# Redesigning a minibinder for a Bacillales Hsp90 ATPase activator homologue

The target is the Activator of Hsp90 ATPase homologue 1/2-like C-terminal domain-containing protein from Bacillales.

Target sequence: MDIITKMQVDVPRETVFEAFVDPEKIGGFWFSSSSERWEQGKTITLRYEEYDAELNINIERVEDNQLIAFTWGAHPITIQFEESEAGTVVTTTEKDFDTQDVKQLLGQKEGWVYMLSCLKVYLEHGVTIRAAIL

Starting binder sequence: MKNFEEFEGLSPKEMFEKVKKKAEEEYEEEGEDPINTVSDIAQEIFLYDVVESENAREFLEEVLELDDEGFAESYKFSAKIALKFLEALEKKQ

All structures and outcomes here are computed predictions, so real binding may differ.

## Design 1: D33L and F71Y

Do the binder changes D33L and F71Y strengthen binding to the target?

Prediction: No, binding gets much weaker.

Leucine at loop position 33 still lies against target M1, but tyrosine loses F71's faint touch on target L106. Binder I35 also leaves target M1 and L105, and binder N36 loses its hydrogen bond to target D2. The starting binder remains the parent sequence, the best so far, on which the next changes are made.

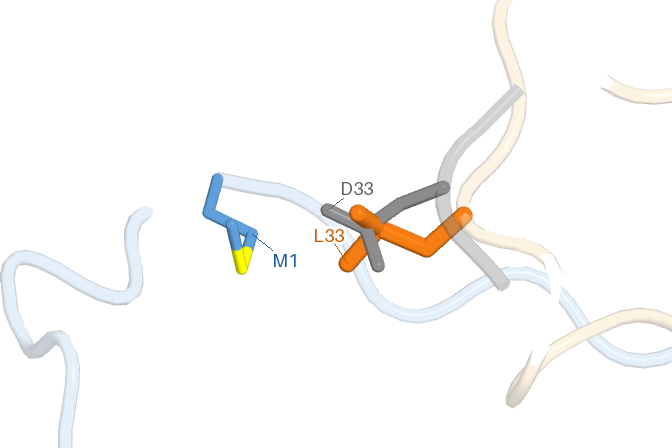
D33L near target M1, with the old side chain gray, the new one orange and target residues blue. These views use one predicted model apiece and draw its polar contacts as dashes; some don't hold up in repeat predictions, and the text doesn't count them.

## Design 2: E32R, I35E, N36L and E73S

Which tag fits the variant with E32R, I35E, N36L and E73S: better, worse or tie?

Prediction: Worse.

Binder I35 sits among the hydrophobic target residues M1, V102, L105 and L106, whereas glutamate keeps only L106. Leucine cannot reproduce N36's side-chain hydrogen bonds to the target backbone at D2 and I4, and R32 brings positive charge near target K109. Any of these could contribute, and the changes are dropped.

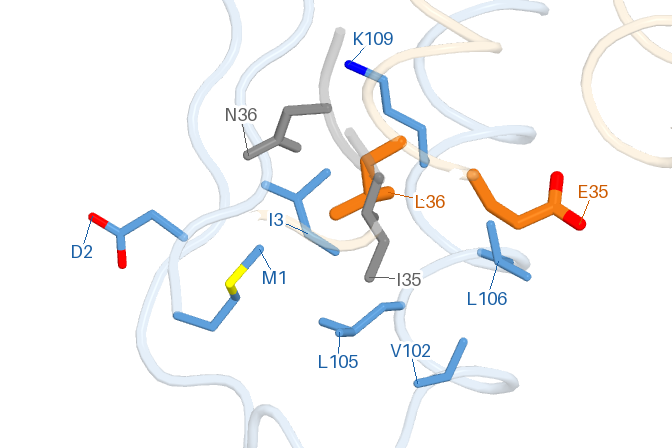
N36L and I35E with target M1, D2, I3, V102, L105, L106 and K109.

## Design 3: F71S and E73H

Are F71S and E73H likely to strengthen binding?

Prediction: No, they probably weaken it.

In helix 4, histidine replaces a like-charge pairing with target E110 by a hydrogen bond. However, serine gives up F71's light contact with target L106, and binder I35 loses target L105. Removing the aromatic ring may cost more than the bond returns. Neither change is kept.

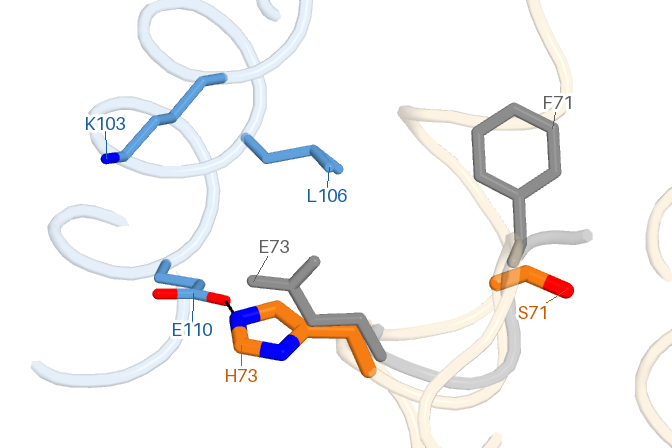
E73H and F71S beside target K103, L106 and E110.

## Design 4: F85K and A88S

What is the binding outcome of F85K and A88S?

Prediction: A large reduction.

The binder can no longer be placed reliably on the target. In the parent sequence, which is retained, F85 rests against target K120, V121 and H125, and A88 against target V127 and I129. Charged and polar replacements probably suit this largely nonpolar patch poorly.

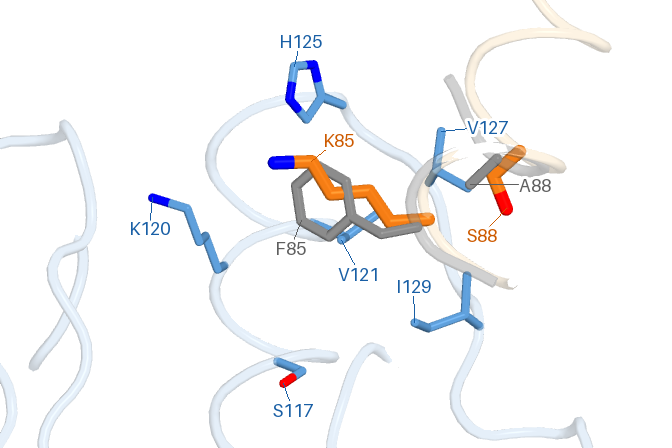
F85K and A88S with target K120, V121, H125, V127 and I129.

## Design 5: K2R and S39G

Would K2R and S39G be a gain or a loss for binding?

Prediction: A gain.

Binder position 2 has no lasting target contact before or after. In helix 2, S39 grazes target K109 and V113, and glycine grazes only V113. Binder I81 gains target S117, while binder L47 loses target M7. Glycine might let the surfaces settle closer, but the contacts offer no clear explanation. Both changes enter the parent sequence.

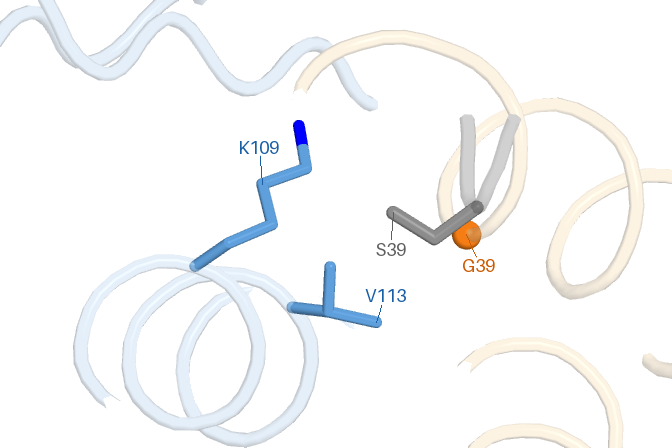
S39G beside target K109 and V113.

## Design 6: D40A and F71L

Is binding worse or better with D40A and F71L?

Prediction: Much worse.

D40, in helix 2, touches target T5, hydrogen-bonds to the backbone of target K6 and forms a salt bridge with target K109. Alanine does none of this. Leucine at 71 also loosens the contact with target L106. The missing carboxylate is a plausible cause, though not tested alone, and both changes are discarded.

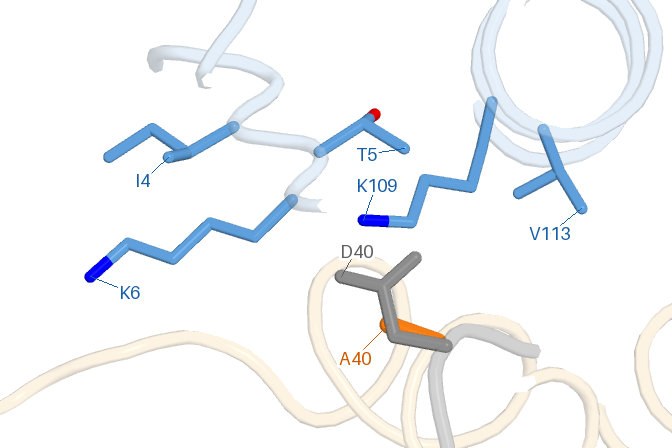
D40A with target I4, T5, K6, K109 and V113.

## Design 7: E26L, A82S and K84V

Do E26L, A82S and K84V strengthen binding?

Prediction: Yes, they strengthen it.

Only position 84, in helix 4, consistently meets the target. Valine keeps target I129 and exchanges target L134 for I133. A nonpolar side chain may suit these neighbours, but the other changes could equally act through the binder's fold. All three join the parent sequence.

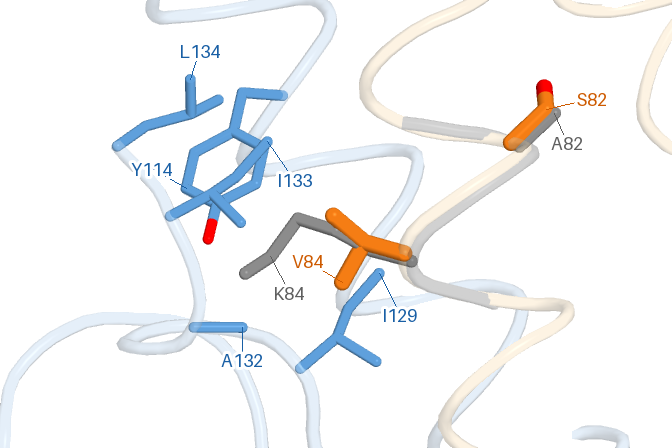
K84V and A82S near target Y114, I129, I133 and L134.

## Design 8: N36W, E73D, F77L and S78A

Is the variant with N36W, E73D, F77L and S78A better, worse or a tie?

Prediction: Far worse.

No dependable complex emerges, so only the old contacts offer clues. Tryptophan may be too bulky where N36 bonds to the target backbone, and leucine may not fill F77's place against target E110, Y114 and L134. The parent sequence stands.

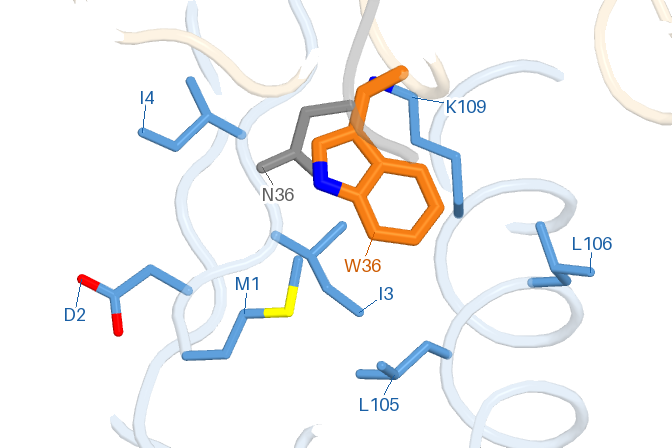
N36W among target M1, D2, I3, I4 and K109.

## Design 9: I35L, E44L, L47V and L89F

Are I35L, E44L, L47V and L89F likely to strengthen binding?

Prediction: No, they probably weaken it greatly.

Leucine at 35 loses target V102, and the shorter valine at 47 no longer reaches target S117 or K120. Binder L44 only skims the surface, although F89 gains target H125. Side-chain shape and reach along helix 2 may matter as much as hydrophobicity. None of the changes is kept.

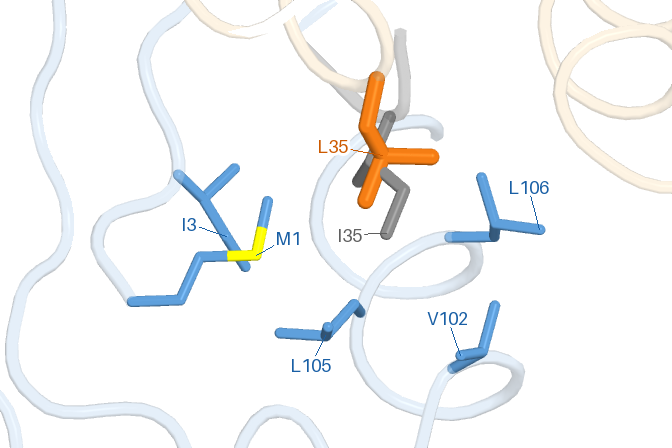
I35L with target M1, I3, V102, L105 and L106.

## Design 10: N36T, F71H and S74V

What happens to binding with N36T, F71H and S74V?

Prediction: A large reduction.

Threonine at 36 keeps the main-chain hydrogen bond to target K109 but loses those to target D2 and I4, perhaps because it lacks asparagine's amide. Histidine at 71 leaves target L106, and V74 makes only glancing contact. Binder I35 also loses most of its hydrophobic partners. The parent sequence is unchanged.

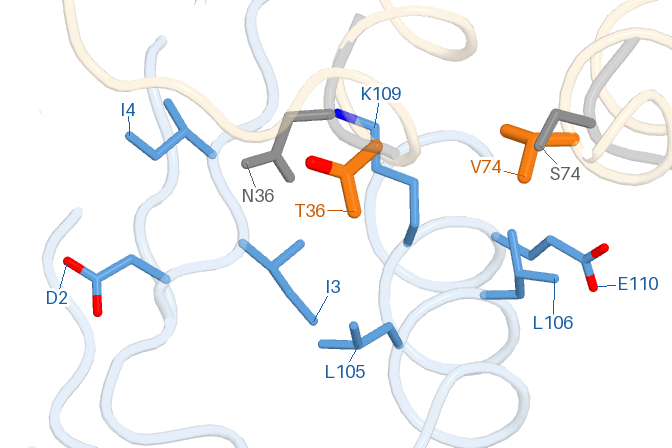
N36T and S74V with target D2, I4, L106, K109 and E110.

## Design 11: V51L and E65K

Would V51L and E65K be a gain or a loss for binding?

Prediction: Neither one.

These positions, in helices 2 and 3, have no stable target contact in either form. Packing shifts elsewhere, with binder L47 gaining target M7 and binder F85 losing target H125, to little net effect. The changes are not carried forward.

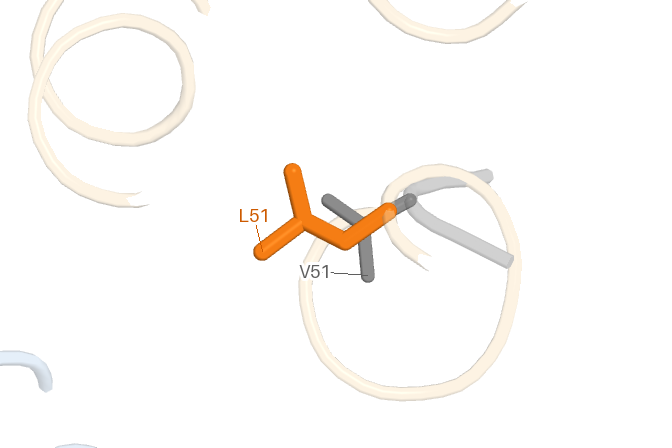
V51L, with no target residue close enough to draw.

## Design 12: L47E, Y48F, F71H and L89I

Is binding worse or better with L47E, Y48F, F71H and L89I?

Prediction: Much worse.

The binder's placement becomes uncertain. Phenylalanine lacks the hydroxyl that lets Y48 hydrogen-bond to target D10 and K120, and glutamate puts a charge where L47 lies against target S117 and K120. Binder F71's contact with target L106 is also at risk. These possible causes cannot be separated, and the parent sequence stays.

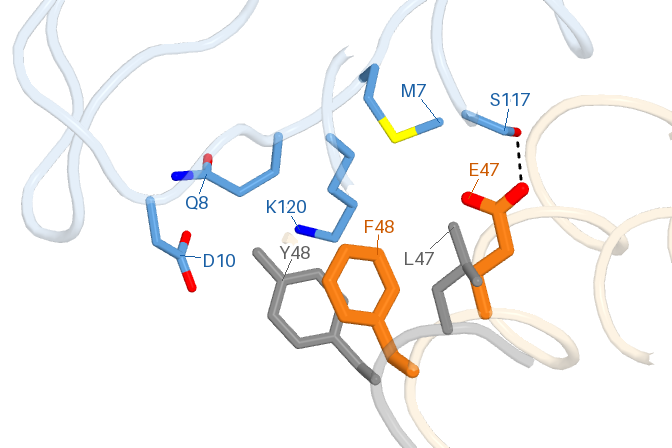
L47E and Y48F with target M7, Q8, D10, S117 and K120.

## Design 13: S11T and V51L

Do S11T and V51L strengthen binding?

Prediction: No, binding stays about the same.

Both changes are conservative, and neither loop position 11 nor helix position 51 engages the target. Binder F85 trades target H125 for Y114 and S117 without evident benefit. Neither change is adopted.

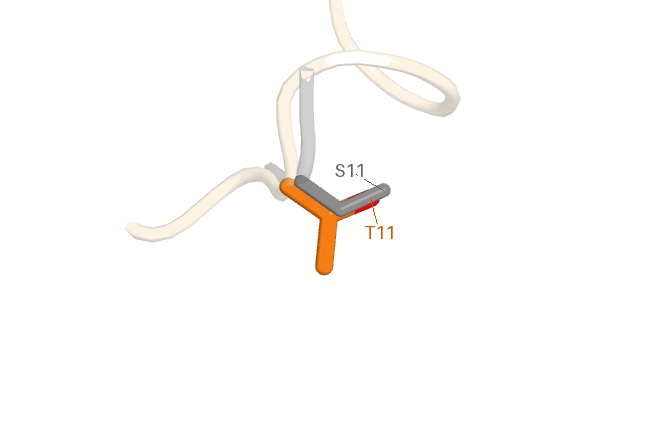
S11T, with no target residue near enough to show.

## Design 14: V51L and A72T

Which tag suits the variant with V51L and A72T: better, worse or tie?

Prediction: Tie.

Although its neighbours in helix 4 approach the target, position 72 makes no lasting contact as alanine or threonine, and L51 again makes none. Binder I81 exchanges target V113 for L134. Modest changes outside the contact surface seem tolerated, but the parent sequence is kept.

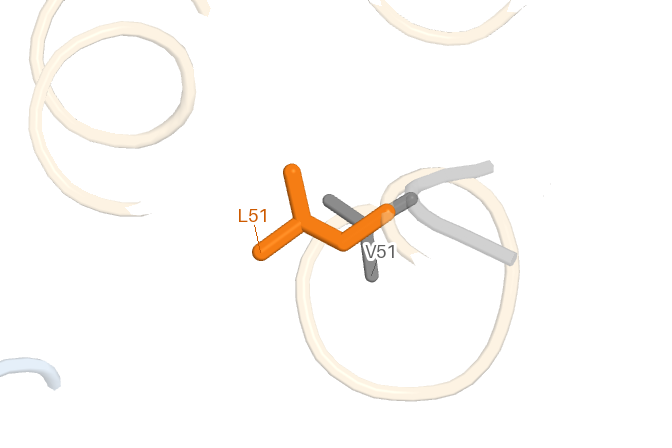
V51L, with no target residue within drawing range.

## Design 15: F4Y, D49I, E73R and V84K

Are F4Y, D49I, E73R and V84K likely to strengthen binding?

Prediction: Yes, likely.

Arginine at 73 turns the like-charge pairing with target E110 into a salt bridge and also leans on target L106. Lysine returns to 84, meeting target L134 instead of I129 and I133. Positions 4 and 49 stay off the target, but binder E44 gains a hydrogen bond to the backbone of target Q8, and binder V51 reaches target H125. Charge matching may help, though it is not isolated. All four changes enter the parent sequence.

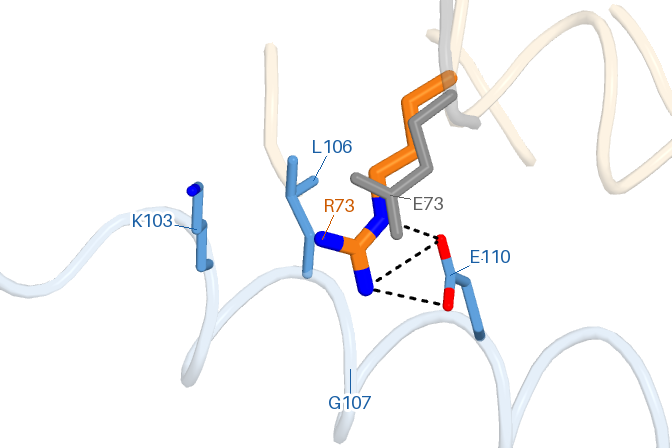
E73R with target K103, L106, G107 and E110.

## Design 16: D33E, L47F and R73E

What is the binding outcome of D33E, L47F and R73E?

Prediction: No meaningful shift.

Binder E33 keeps target M1, and F47 keeps target S117, K120 and V121. Glutamate at 73 gives up the salt bridge and again faces the like charge of target E110. Either that bridge matters less than it appears to, or something compensates, perhaps a new one between binder E32 and target K6. The parent sequence is retained.

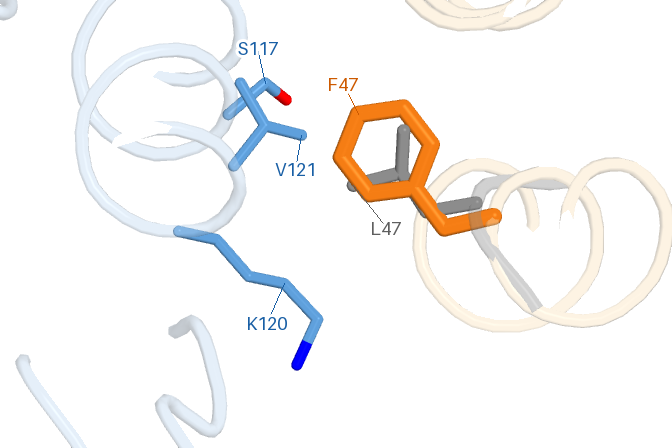
L47F against target S117, K120 and V121.

## Design 17: N36H, Q43L, F77L and F85L

Would N36H, Q43L, F77L and F85L be a gain or a loss for binding?

Prediction: A large loss.

The binder shifts on the target. Histidine keeps none of N36's contacts, L43 loses target V113 and S117, and L77 loses target Y114 and L134. Binder L85 moves from target H125 and V127 toward Y114 and I129. Removing polar anchoring and aromatic bulk together probably unsettles both contacting helices. The changes are dropped.

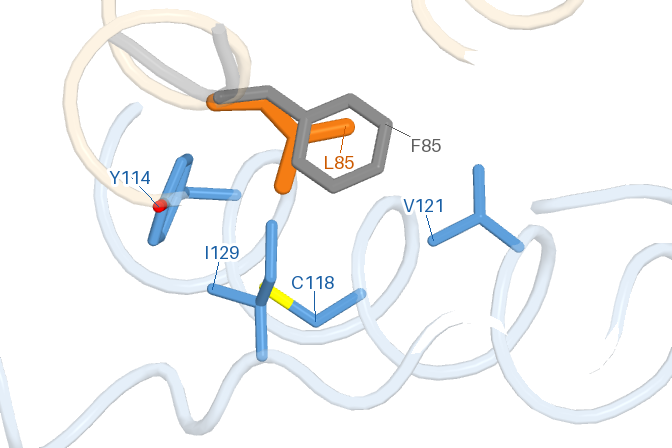
F85L with target Y114, C118, V121 and I129, the old binder laid onto the new pose.

## The resulting binder

Design 15 is the best overall and is predicted to bind far better than the start, with a confidently modelled interface. It carries K2R, F4Y, E26L, S39G, D49I, E73R and A82S, and in this complex binder R2 forms a salt bridge with target D10.

Final sequence: MRNYEEFEGLSPKEMFEKVKKKAEELYEEEGEDPINTVGDIAQEIFLYIVVESENAREFLEEVLELDDEGFARSYKFSAKISLKFLEALEKKQ

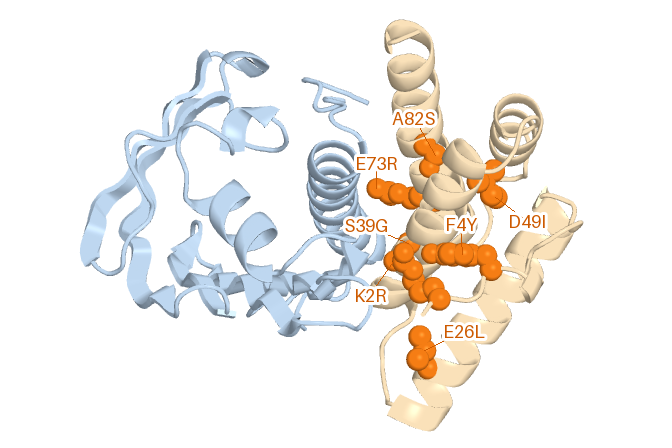
The whole final complex, with the target pale blue, the binder pale orange and side chains that differ from the start as orange spheres.

## What this target wants

The predictions favor an interface carried by binder helices 2 and 4, although every design combines changes, so preferences at single positions are inferences.

On helix 2, they favor isoleucine at 35 for the hydrophobic patch around target L105, asparagine at 36 to hydrogen-bond with the target's N-terminal backbone, and aspartate at 40 to reach both that backbone and target K109. Glycine fits at 39, Q43 spans target M7, V113 and S117, and position 47 appears to accept leucine or phenylalanine.

On helix 4, they favor phenylalanine at 71, 77 and 85, against target L106, Y114 and V121 respectively, supported by nonpolar I81 and A88. Arginine at 73 complements target E110 but seems dispensable, while 84 accepts lysine or valine.

The predictions disfavor designs that replace binder N36 or D40, swap out those phenylalanines, shorten L47, or put charge at 35, 47 or 85. Even conservative changes at these positions deserve caution.